Researcher: The target is dynein light chain roadblock: MVGEAAAVLPGSAEVEETLKRIQSQKGVQGIIVVNSEGIPIKSTMDNSTTIQYAGLMHSFIMKARSTVRDIDPQNDLTFLRIRSKKNEIMVAPDKDYFLIVIQNPTE

The starting antibody Fv, numbered sequentially along each chain, is: VH: QVQLVQSGAEVKKPGASVKVSCKASGYSFTDYDIHWVRQAPGQGLEWMGYIFPGFDFEKYNEKFKGKATMTSDTSASTAYMELSSLRSDDTAVYYCARDLFVGHAMDYWGQGTTVTVSS VL: DIVMTQSPSTLSASVGDRVTITCKASQSVSNLLAWYQQKPGKAPKLLISDATTLQSGVPSRFSGSGSGTEFTLTISSLQPDDFATYFCQQYDKAPFTFGQGTKLEIK

Structure prediction before any mutation:
Amino acid sequence: MVGEAAAVLPGSAEVEETLKRIQSQKGVQGIIVVNSEGIPIKSTMDNSTTIQYAGLMHSFIMKARSTVRDIDPQNDLTFLRIRSKKNEIMVAPDKDYFLIVIQNPTE
Amino acid sequence: QVQLVQSGAEVKKPGASVKVSCKASGYSFTDYDIHWVRQAPGQGLEWMGYIFPGFDFEKYNEKFKGKATMTSDTSASTAYMELSSLRSDDTAVYYCARDLFVGHAMDYWGQGTTVTVSS
Amino acid sequence: DIVMTQSPSTLSASVGDRVTITCKASQSVSNLLAWYQQKPGKAPKLLISDATTLQSGVPSRFSGSGSGTEFTLTISSLQPDDFATYFCQQYDKAPFTFGQGTKLEIK
């Protein structure tokens, strides 16, 4: 639901509307948009929290992407979900950006 | 060399509006935020908001919502701030400044634009 | 809004003195604090970012320390060029507020 819808809309006023829509969904704690270099460019969270998540997730996302491609060079990462006791972190790559959503662990 | 060059001083009457420009050069305009900061005569610095030209995003200090409108023209590498319904307490120097992205300080500043509002 | 309180508001000192300016935040801003120098009729100049990082071209007599809610700018040996007004700014939580300024005057 969240990861699939969010992956479609980089780079305009449409991105801002999409971030507002996702942030209003129940259980969403925050949203971060990072560029292809892993630098956060937009966030609904404090800058210190944003920097922490973006920095930690950048290496992980790149490794996940390379793993998918190493297994099958004709494939590419479309969605990554990490569920833990206290939250779920979802990452949706889209062309030049990654969308990172932090939400409550449901199910 | 990174430069931010602002438009010249303005003298306005109460109720008018003014549009200040901030032309950037020496770097990729769409890779940085442009912030606006005001300084009333003899006073400190007050953050007004920023625009990110690469995404057409703006964030305003709530104090200036409805007063200030921030826009950009990426083809001209220029940011704009329009102040509406001017009052005498809008008299200030208005600075533009860039920062890289989330969590960075403003490393280059324009020279400032003096806006004077008097009857 | 996070209130940034500088002390002192005015400081008189002589060339060669060691001076310290303090900035206190009303709530934690992590290390996301900058120090600016401003001379009359000029734009502010960034001296220190991330509480402690000296900007390129800024003399090493300037240093910054602190995190969370208390921060300090130190000038180890004042030079004539250092007489100016100094501002701190937090950039963790919007609005990104400035301290009220500290005017450093020659004695």

Modeller: All structures and outcomes here are computed predictions rather than measurements, and real binding may differ.

Researcher: Would I regret ordering heavy-chain E58→H, in CDR-H2?

Modeller: Not really; predicted binding is about the same. E58 only grazes target K42, whereas H58 forms a backbone hydrogen bond with it. That bond brings no evident gain, so the starting design remains the template, the best design so far.

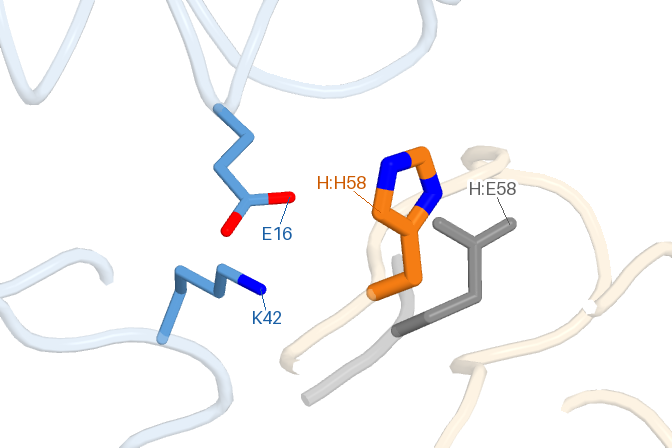
Heavy-chain E58→H beside target E16 and K42, with the old side chain gray, the new one orange and target residues blue. In every panel, a dashed line is a polar contact in that particular model; the text goes by what most predictions agree on, which may be fewer bonds.

Researcher: Do heavy-chain F101→Q and light-chain L32→Y make a better or a worse binder?

Modeller: A far worse one, by prediction. In CDR-H3, F101 rests against target I39 and I41, while L32 in CDR-L1 meets target N47, S48 and I51. The variant cannot be placed reliably. Lost hydrophobic contact or crowding by tyrosine could be responsible, but the pair doesn't separate them.

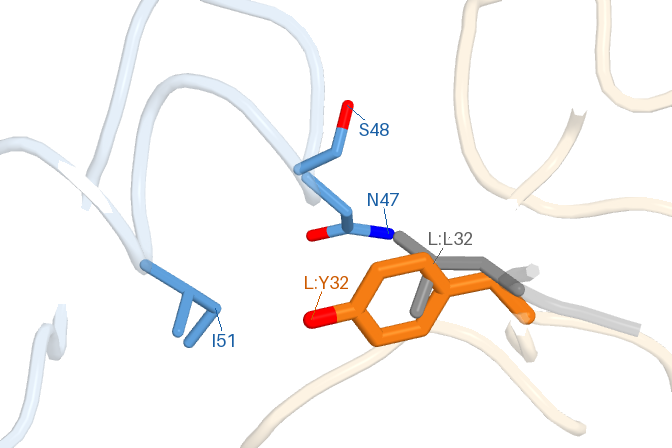
Light-chain L32→Y with target N47, S48 and I51.

Researcher: Suppose someone swaps in heavy-chain G54→K. Is that an upgrade?

Modeller: No, the prediction is more of a wash. Neither residue makes steady target contact from this CDR-H2 position, which may explain why a long, charged side chain is tolerated. The template keeps glycine.

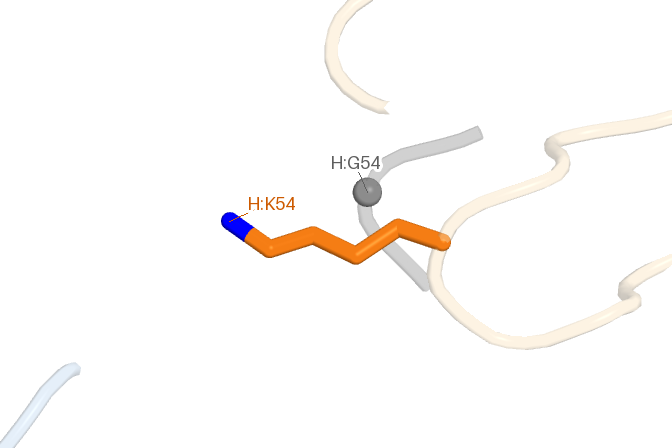
Heavy-chain G54→K, with no target residue near enough to draw.

Researcher: Is heavy-chain F57→R with light-chain D92→Q an order I'd regret?

Modeller: Probably; modelled binding gets much worse. F57 in CDR-H2 lies against target V15 and K42, and D92 in CDR-L3 hydrogen-bonds to target N47 and S48. The new contacts are uncertain. Arginine might repel K42, and the longer glutamine might fit those bonds poorly.

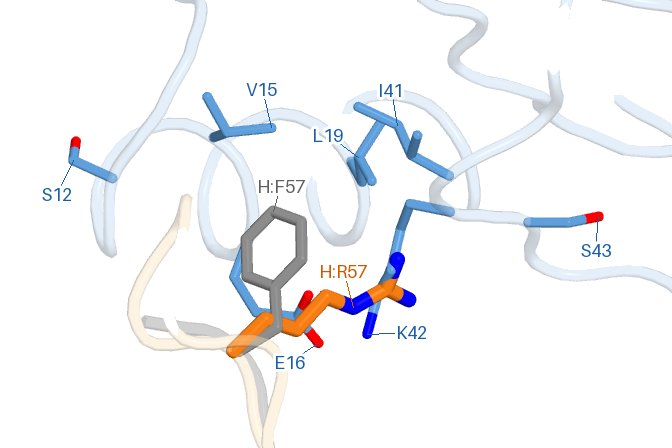
Heavy-chain F57→R laid onto the template's pose, near target V15, E16 and K42.

Researcher: How would you assess heavy-chain F55→Y with light-chain K93→R, better or worse?

Modeller: Worse, in the prediction. F55 in CDR-H2 touches target I41 and Y97, and K93 in CDR-L3 forms a salt bridge with target D46. Although the edits preserve the ring and the charge, no dependable binding arrangement emerges, so the contacts leave the decline unexplained.

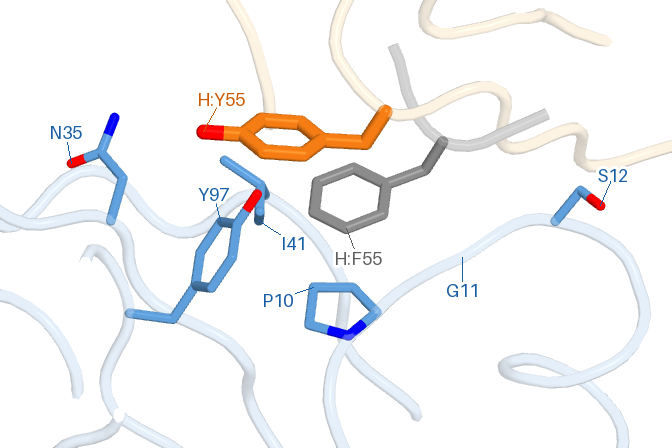
Heavy-chain F55→Y near target S12, N35, I41 and Y97.

Researcher: Would heavy-chain V102→I, in CDR-H3, be an upgrade?

Modeller: No, expected binding hardly moves. Valine sits against target P40, I41, N47 and T50, and isoleucine keeps these and adds K42. A slightly larger beta-branched residue seems to fit without benefit, so valine stays.

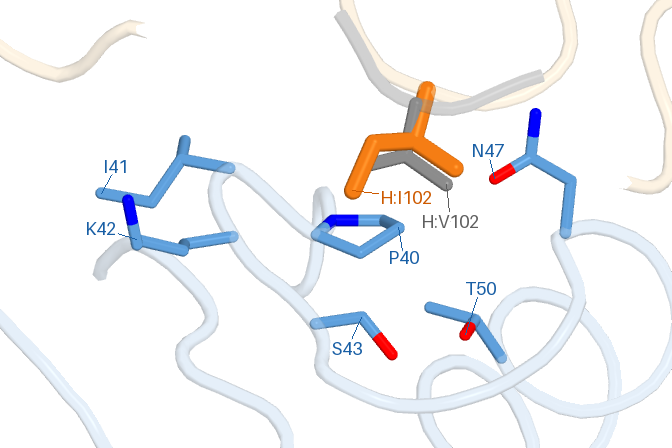
Heavy-chain V102→I among target P40, I41, K42, N47 and T50.

Researcher: Would I be sorry to order heavy-chain E58→D with heavy-chain G103→S?

Modeller: Probably; predicted binding falls sharply. E58 only brushes target K42, as G103 in CDR-H3 does target N47 and I51, and the variant's placement is unresolved. Such light contacts explain little, though the loop may need glycine's small size or flexibility.

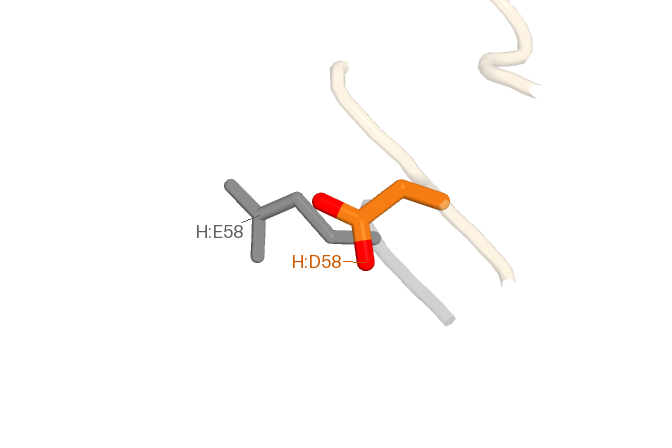
Heavy-chain E58→D, with no target residue close enough to show.

Researcher: Does heavy-chain F57→L make the binder better or worse?

Modeller: Neither; it is predicted to stay comparable. Leucine keeps target K42 and trades V15 for E16, while heavy-chain F52 loses its packing against target I41. The ring at 57 appears dispensable, but the template is unchanged.

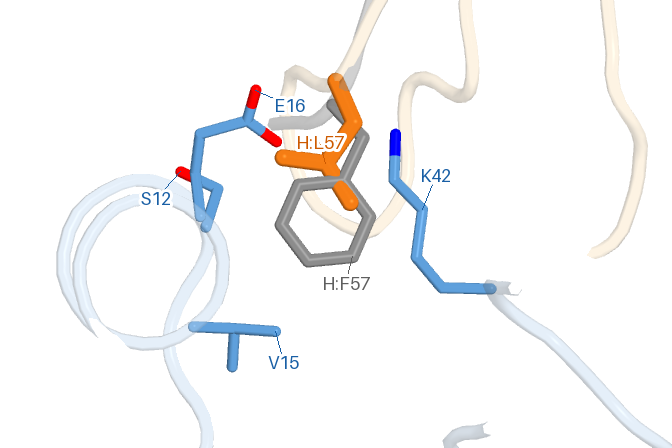
Heavy-chain F57→L with target S12, V15, E16 and K42.

Researcher: Suppose heavy-chain E58→L and light-chain D92→F go in together. An upgrade?

Modeller: No, a large predicted downgrade, with no trustworthy bound structure. E58 has little contact to lose, whereas D92 bonds to target N47 and S48. Phenylalanine's side chain cannot make such hydrogen bonds, a plausible cause that this round doesn't isolate.

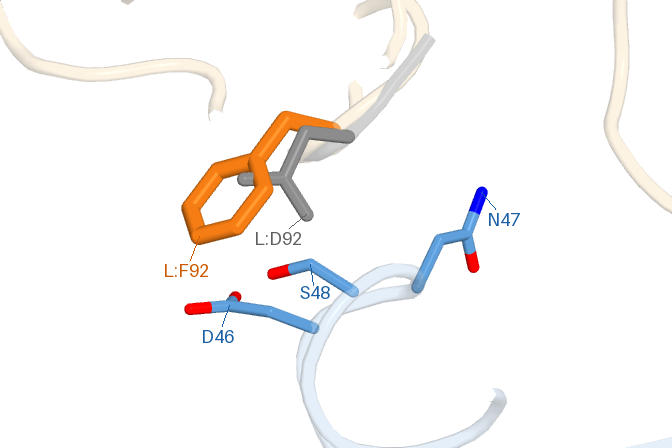
Light-chain D92→F laid onto the template's pose, beside target D46, N47 and S48.

Researcher: Would I regret heavy-chain E58→I plus heavy-chain D107→A?

Modeller: Probably; computed binding is far worse. E58 skims target K42, D107 has no steady target contact, and the variant's position is uncertain. The contacts offer no explanation, although D107 might support the shape of CDR-H3.

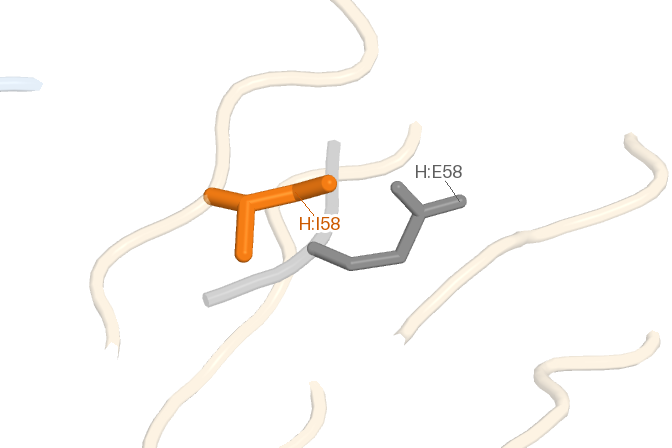
Heavy-chain E58→I, with no target residue within drawing range.

Researcher: Is the binder better or worse with heavy-chain F55→W and heavy-chain E58→H?

Modeller: Better, by prediction, and both edits enter the template. Tryptophan keeps phenylalanine's contacts with target I41 and Y97 and also reaches S12, V15, V33 and K42. H58 merely grazes target E16 instead of K42. Since E58→H alone is neutral, the larger ring covering this mostly hydrophobic patch probably drives the gain.

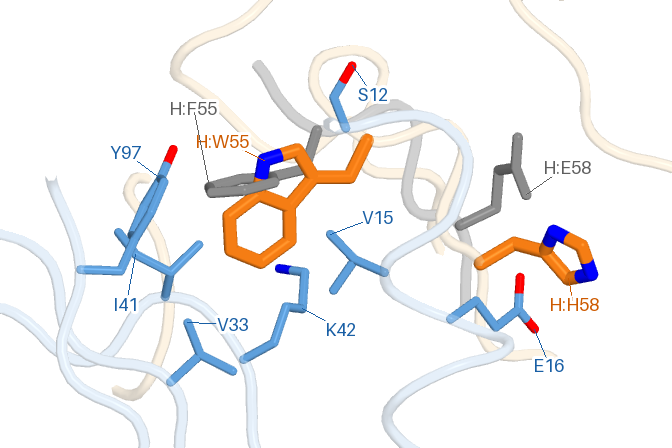
Heavy-chain F55→W and E58→H with target S12, V15, E16, V33, I41, K42 and Y97.

Researcher: Would swapping in light-chain L32→Q and D92→Y upgrade that template?

Modeller: No, a steep downgrade is expected. L32 lies against target N47, S48 and I51, and D92 bonds to N47 and S48. No reliable arrangement emerges, perhaps because a polar residue at 32 and a bulky ring at 92 disturb the hold on the same helix.

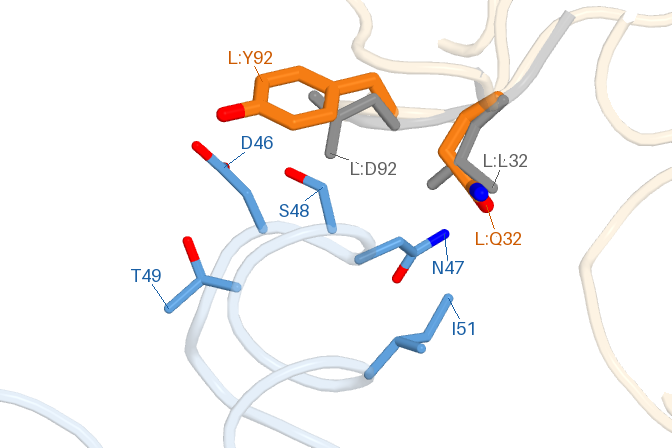
Light-chain L32→Q and D92→Y laid onto the template's pose, near target D46, N47, S48 and I51.

Researcher: Is heavy-chain D56→N, in CDR-H2, something I'd regret?

Modeller: No, it improves predicted binding and joins the template. Both residues only brush target E16, but heavy-chain H58 gains a backbone hydrogen bond to that glutamate. Removing a negative charge may let the loop settle closer to it.

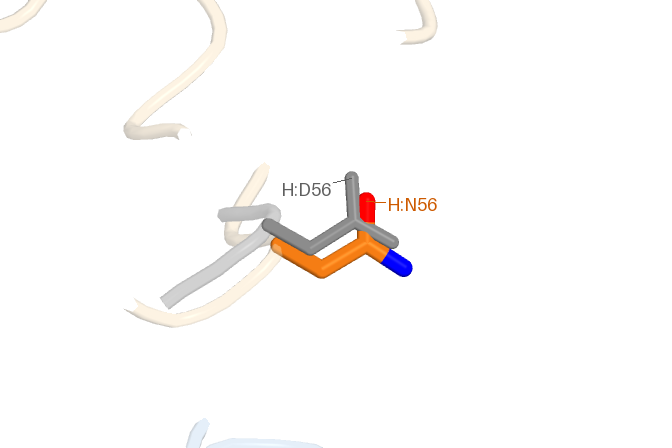
Heavy-chain D56→N, with no target residue close enough to draw.

Researcher: Do heavy-chain W55→F and V102→L give a better or a worse binder?

Modeller: A much worse one, as modelled. F55 keeps target I41 and Y97 but loses V15, V33 and K42. L102 gains target I41 but gives up N47, T50 and I51. Heavy-chain F57 also picks up I41, while target K42 loses its salt bridge with heavy-chain D33 and its packing with heavy-chain Y50 and F52. Either edit could contribute.

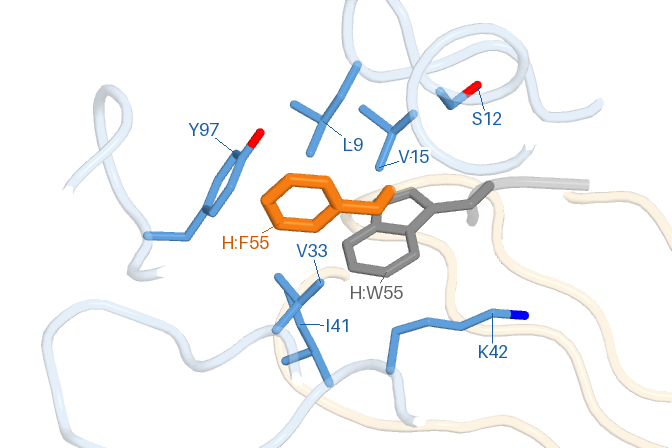
Heavy-chain W55→F among target V15, V33, I41, K42 and Y97.

Researcher: Suppose heavy-chain V102→L comes with light-chain L32→K. Is that an upgrade?

Modeller: No, a major downgrade in the prediction. V102 and L32 both touch target N47 and I51, and their replacements cannot be located with confidence. Altered branching or a charge beside I51 might spoil that shared surface.

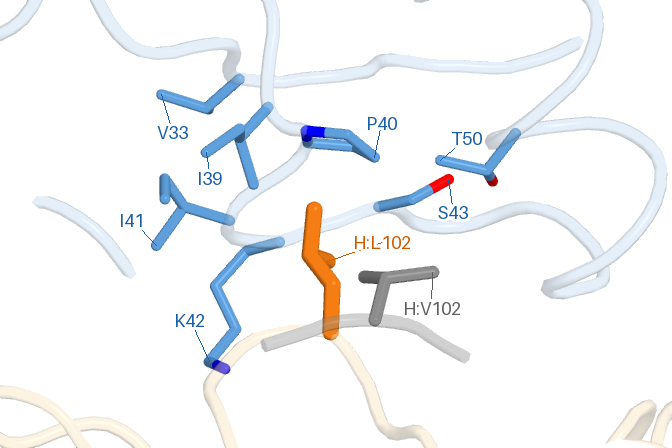
Heavy-chain V102→L laid onto the template's pose, near target P40, I41, K42 and T50.

Researcher: Would I regret ordering heavy-chain G54→K together with heavy-chain F101→Q?

Modeller: No, expected binding improves, and the template takes both. K54 lightly touches target S12 and Y97, where glycine has no steady contact. Q101 keeps target I41 but loses I39. These changes don't clearly explain the gain. G54→K alone is neutral, but on an earlier template, so neither edit gets sole credit.

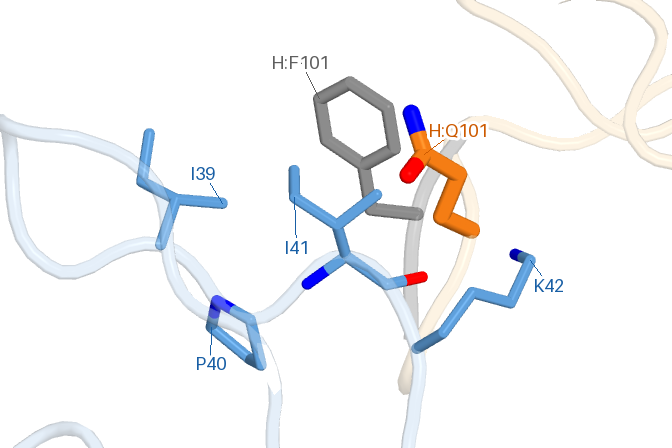
Heavy-chain F101→Q with target I39, P40, I41 and K42.

Researcher: What is your assessment of light-chain Y91→M with light-chain D92→S, better or worse?

Modeller: Far worse, by prediction. In CDR-L3, Y91 makes a backbone hydrogen bond to target N47, next to D92's bonds with N47 and S48. The variant has no dependable placement. Backbone bonds can survive an edit, so these side chains may also help position the loop.

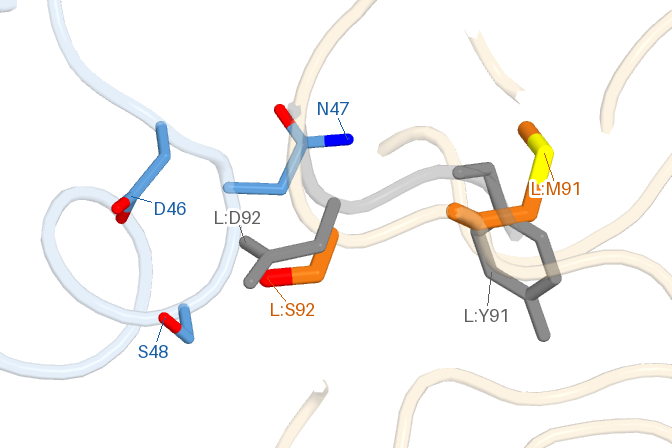
Light-chain Y91→M and D92→S beside target D46, N47 and S48.

Researcher: If someone swaps in heavy-chain D33→Y and F52→L, is that an upgrade?

Modeller: No, a predicted downgrade. In CDR-H1, D33's salt bridge with target K42 gives way to a tyrosine hydrogen bond to the backbone of target I41. F52 rests against both, whereas leucine only grazes I41. Heavy-chain Y50 and W55 also lose K42, and W55 loses target V15. New contacts from heavy-chain F57, Q101 and V102 apparently don't compensate.

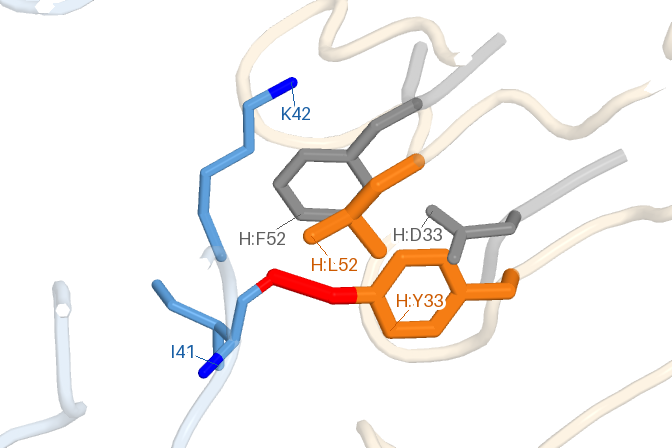
Heavy-chain D33→Y and F52→L with target I41 and K42.

Researcher: Which design comes out best overall?

Modeller: The template carrying heavy-chain G54→K, F55→W, D56→N, E58→H and F101→Q, with its light chain unchanged. It is predicted to bind far better than the start, with a confidently modelled interface: VH: QVQLVQSGAEVKKPGASVKVSCKASGYSFTDYDIHWVRQAPGQGLEWMGYIFPKWNFHKYNEKFKGKATMTSDTSASTAYMELSSLRSDDTAVYYCARDLQVGHAMDYWGQGTTVTVSS VL: DIVMTQSPSTLSASVGDRVTITCKASQSVSNLLAWYQQKPGKAPKLLISDATTLQSGVPSRFSGSGSGTEFTLTISSLQPDDFATYFCQQYDKAPFTFGQGTKLEIK

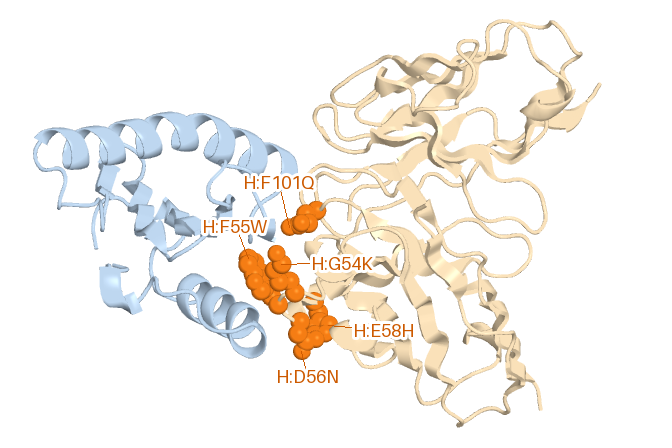
The whole final complex, with the target pale blue, the binder pale orange and side chains that differ from the start as orange spheres.

Researcher: What does this target want from a binder?

Modeller: The predictions favor enclosing target strand residues I41 and K42. Heavy-chain D33 supplies the negative charge for K42, Y50 and F52 provide aromatic packing, and a tryptophan at 55 extends to target V15, V33 and Y97. Near target E16, they favor neutral asparagine at heavy-chain 56, alongside a hydrogen-bonding H58 and a hydrophobic residue at 57. Glutamine suits heavy-chain 101, at least with lysine at 54.

Around the target helix starting at N47, they favor a beta-branched hydrophobic residue at heavy-chain 102, leucine at light-chain 32, the hydrogen bonds of light-chain Y91 and D92, and light-chain K93 opposite target D46.

They disfavor stripping contacts from target K42. Every variant replacing light-chain L32 or D92, or putting leucine at heavy-chain 102, is also predicted to bind far worse, though each carries a second edit that may share the blame.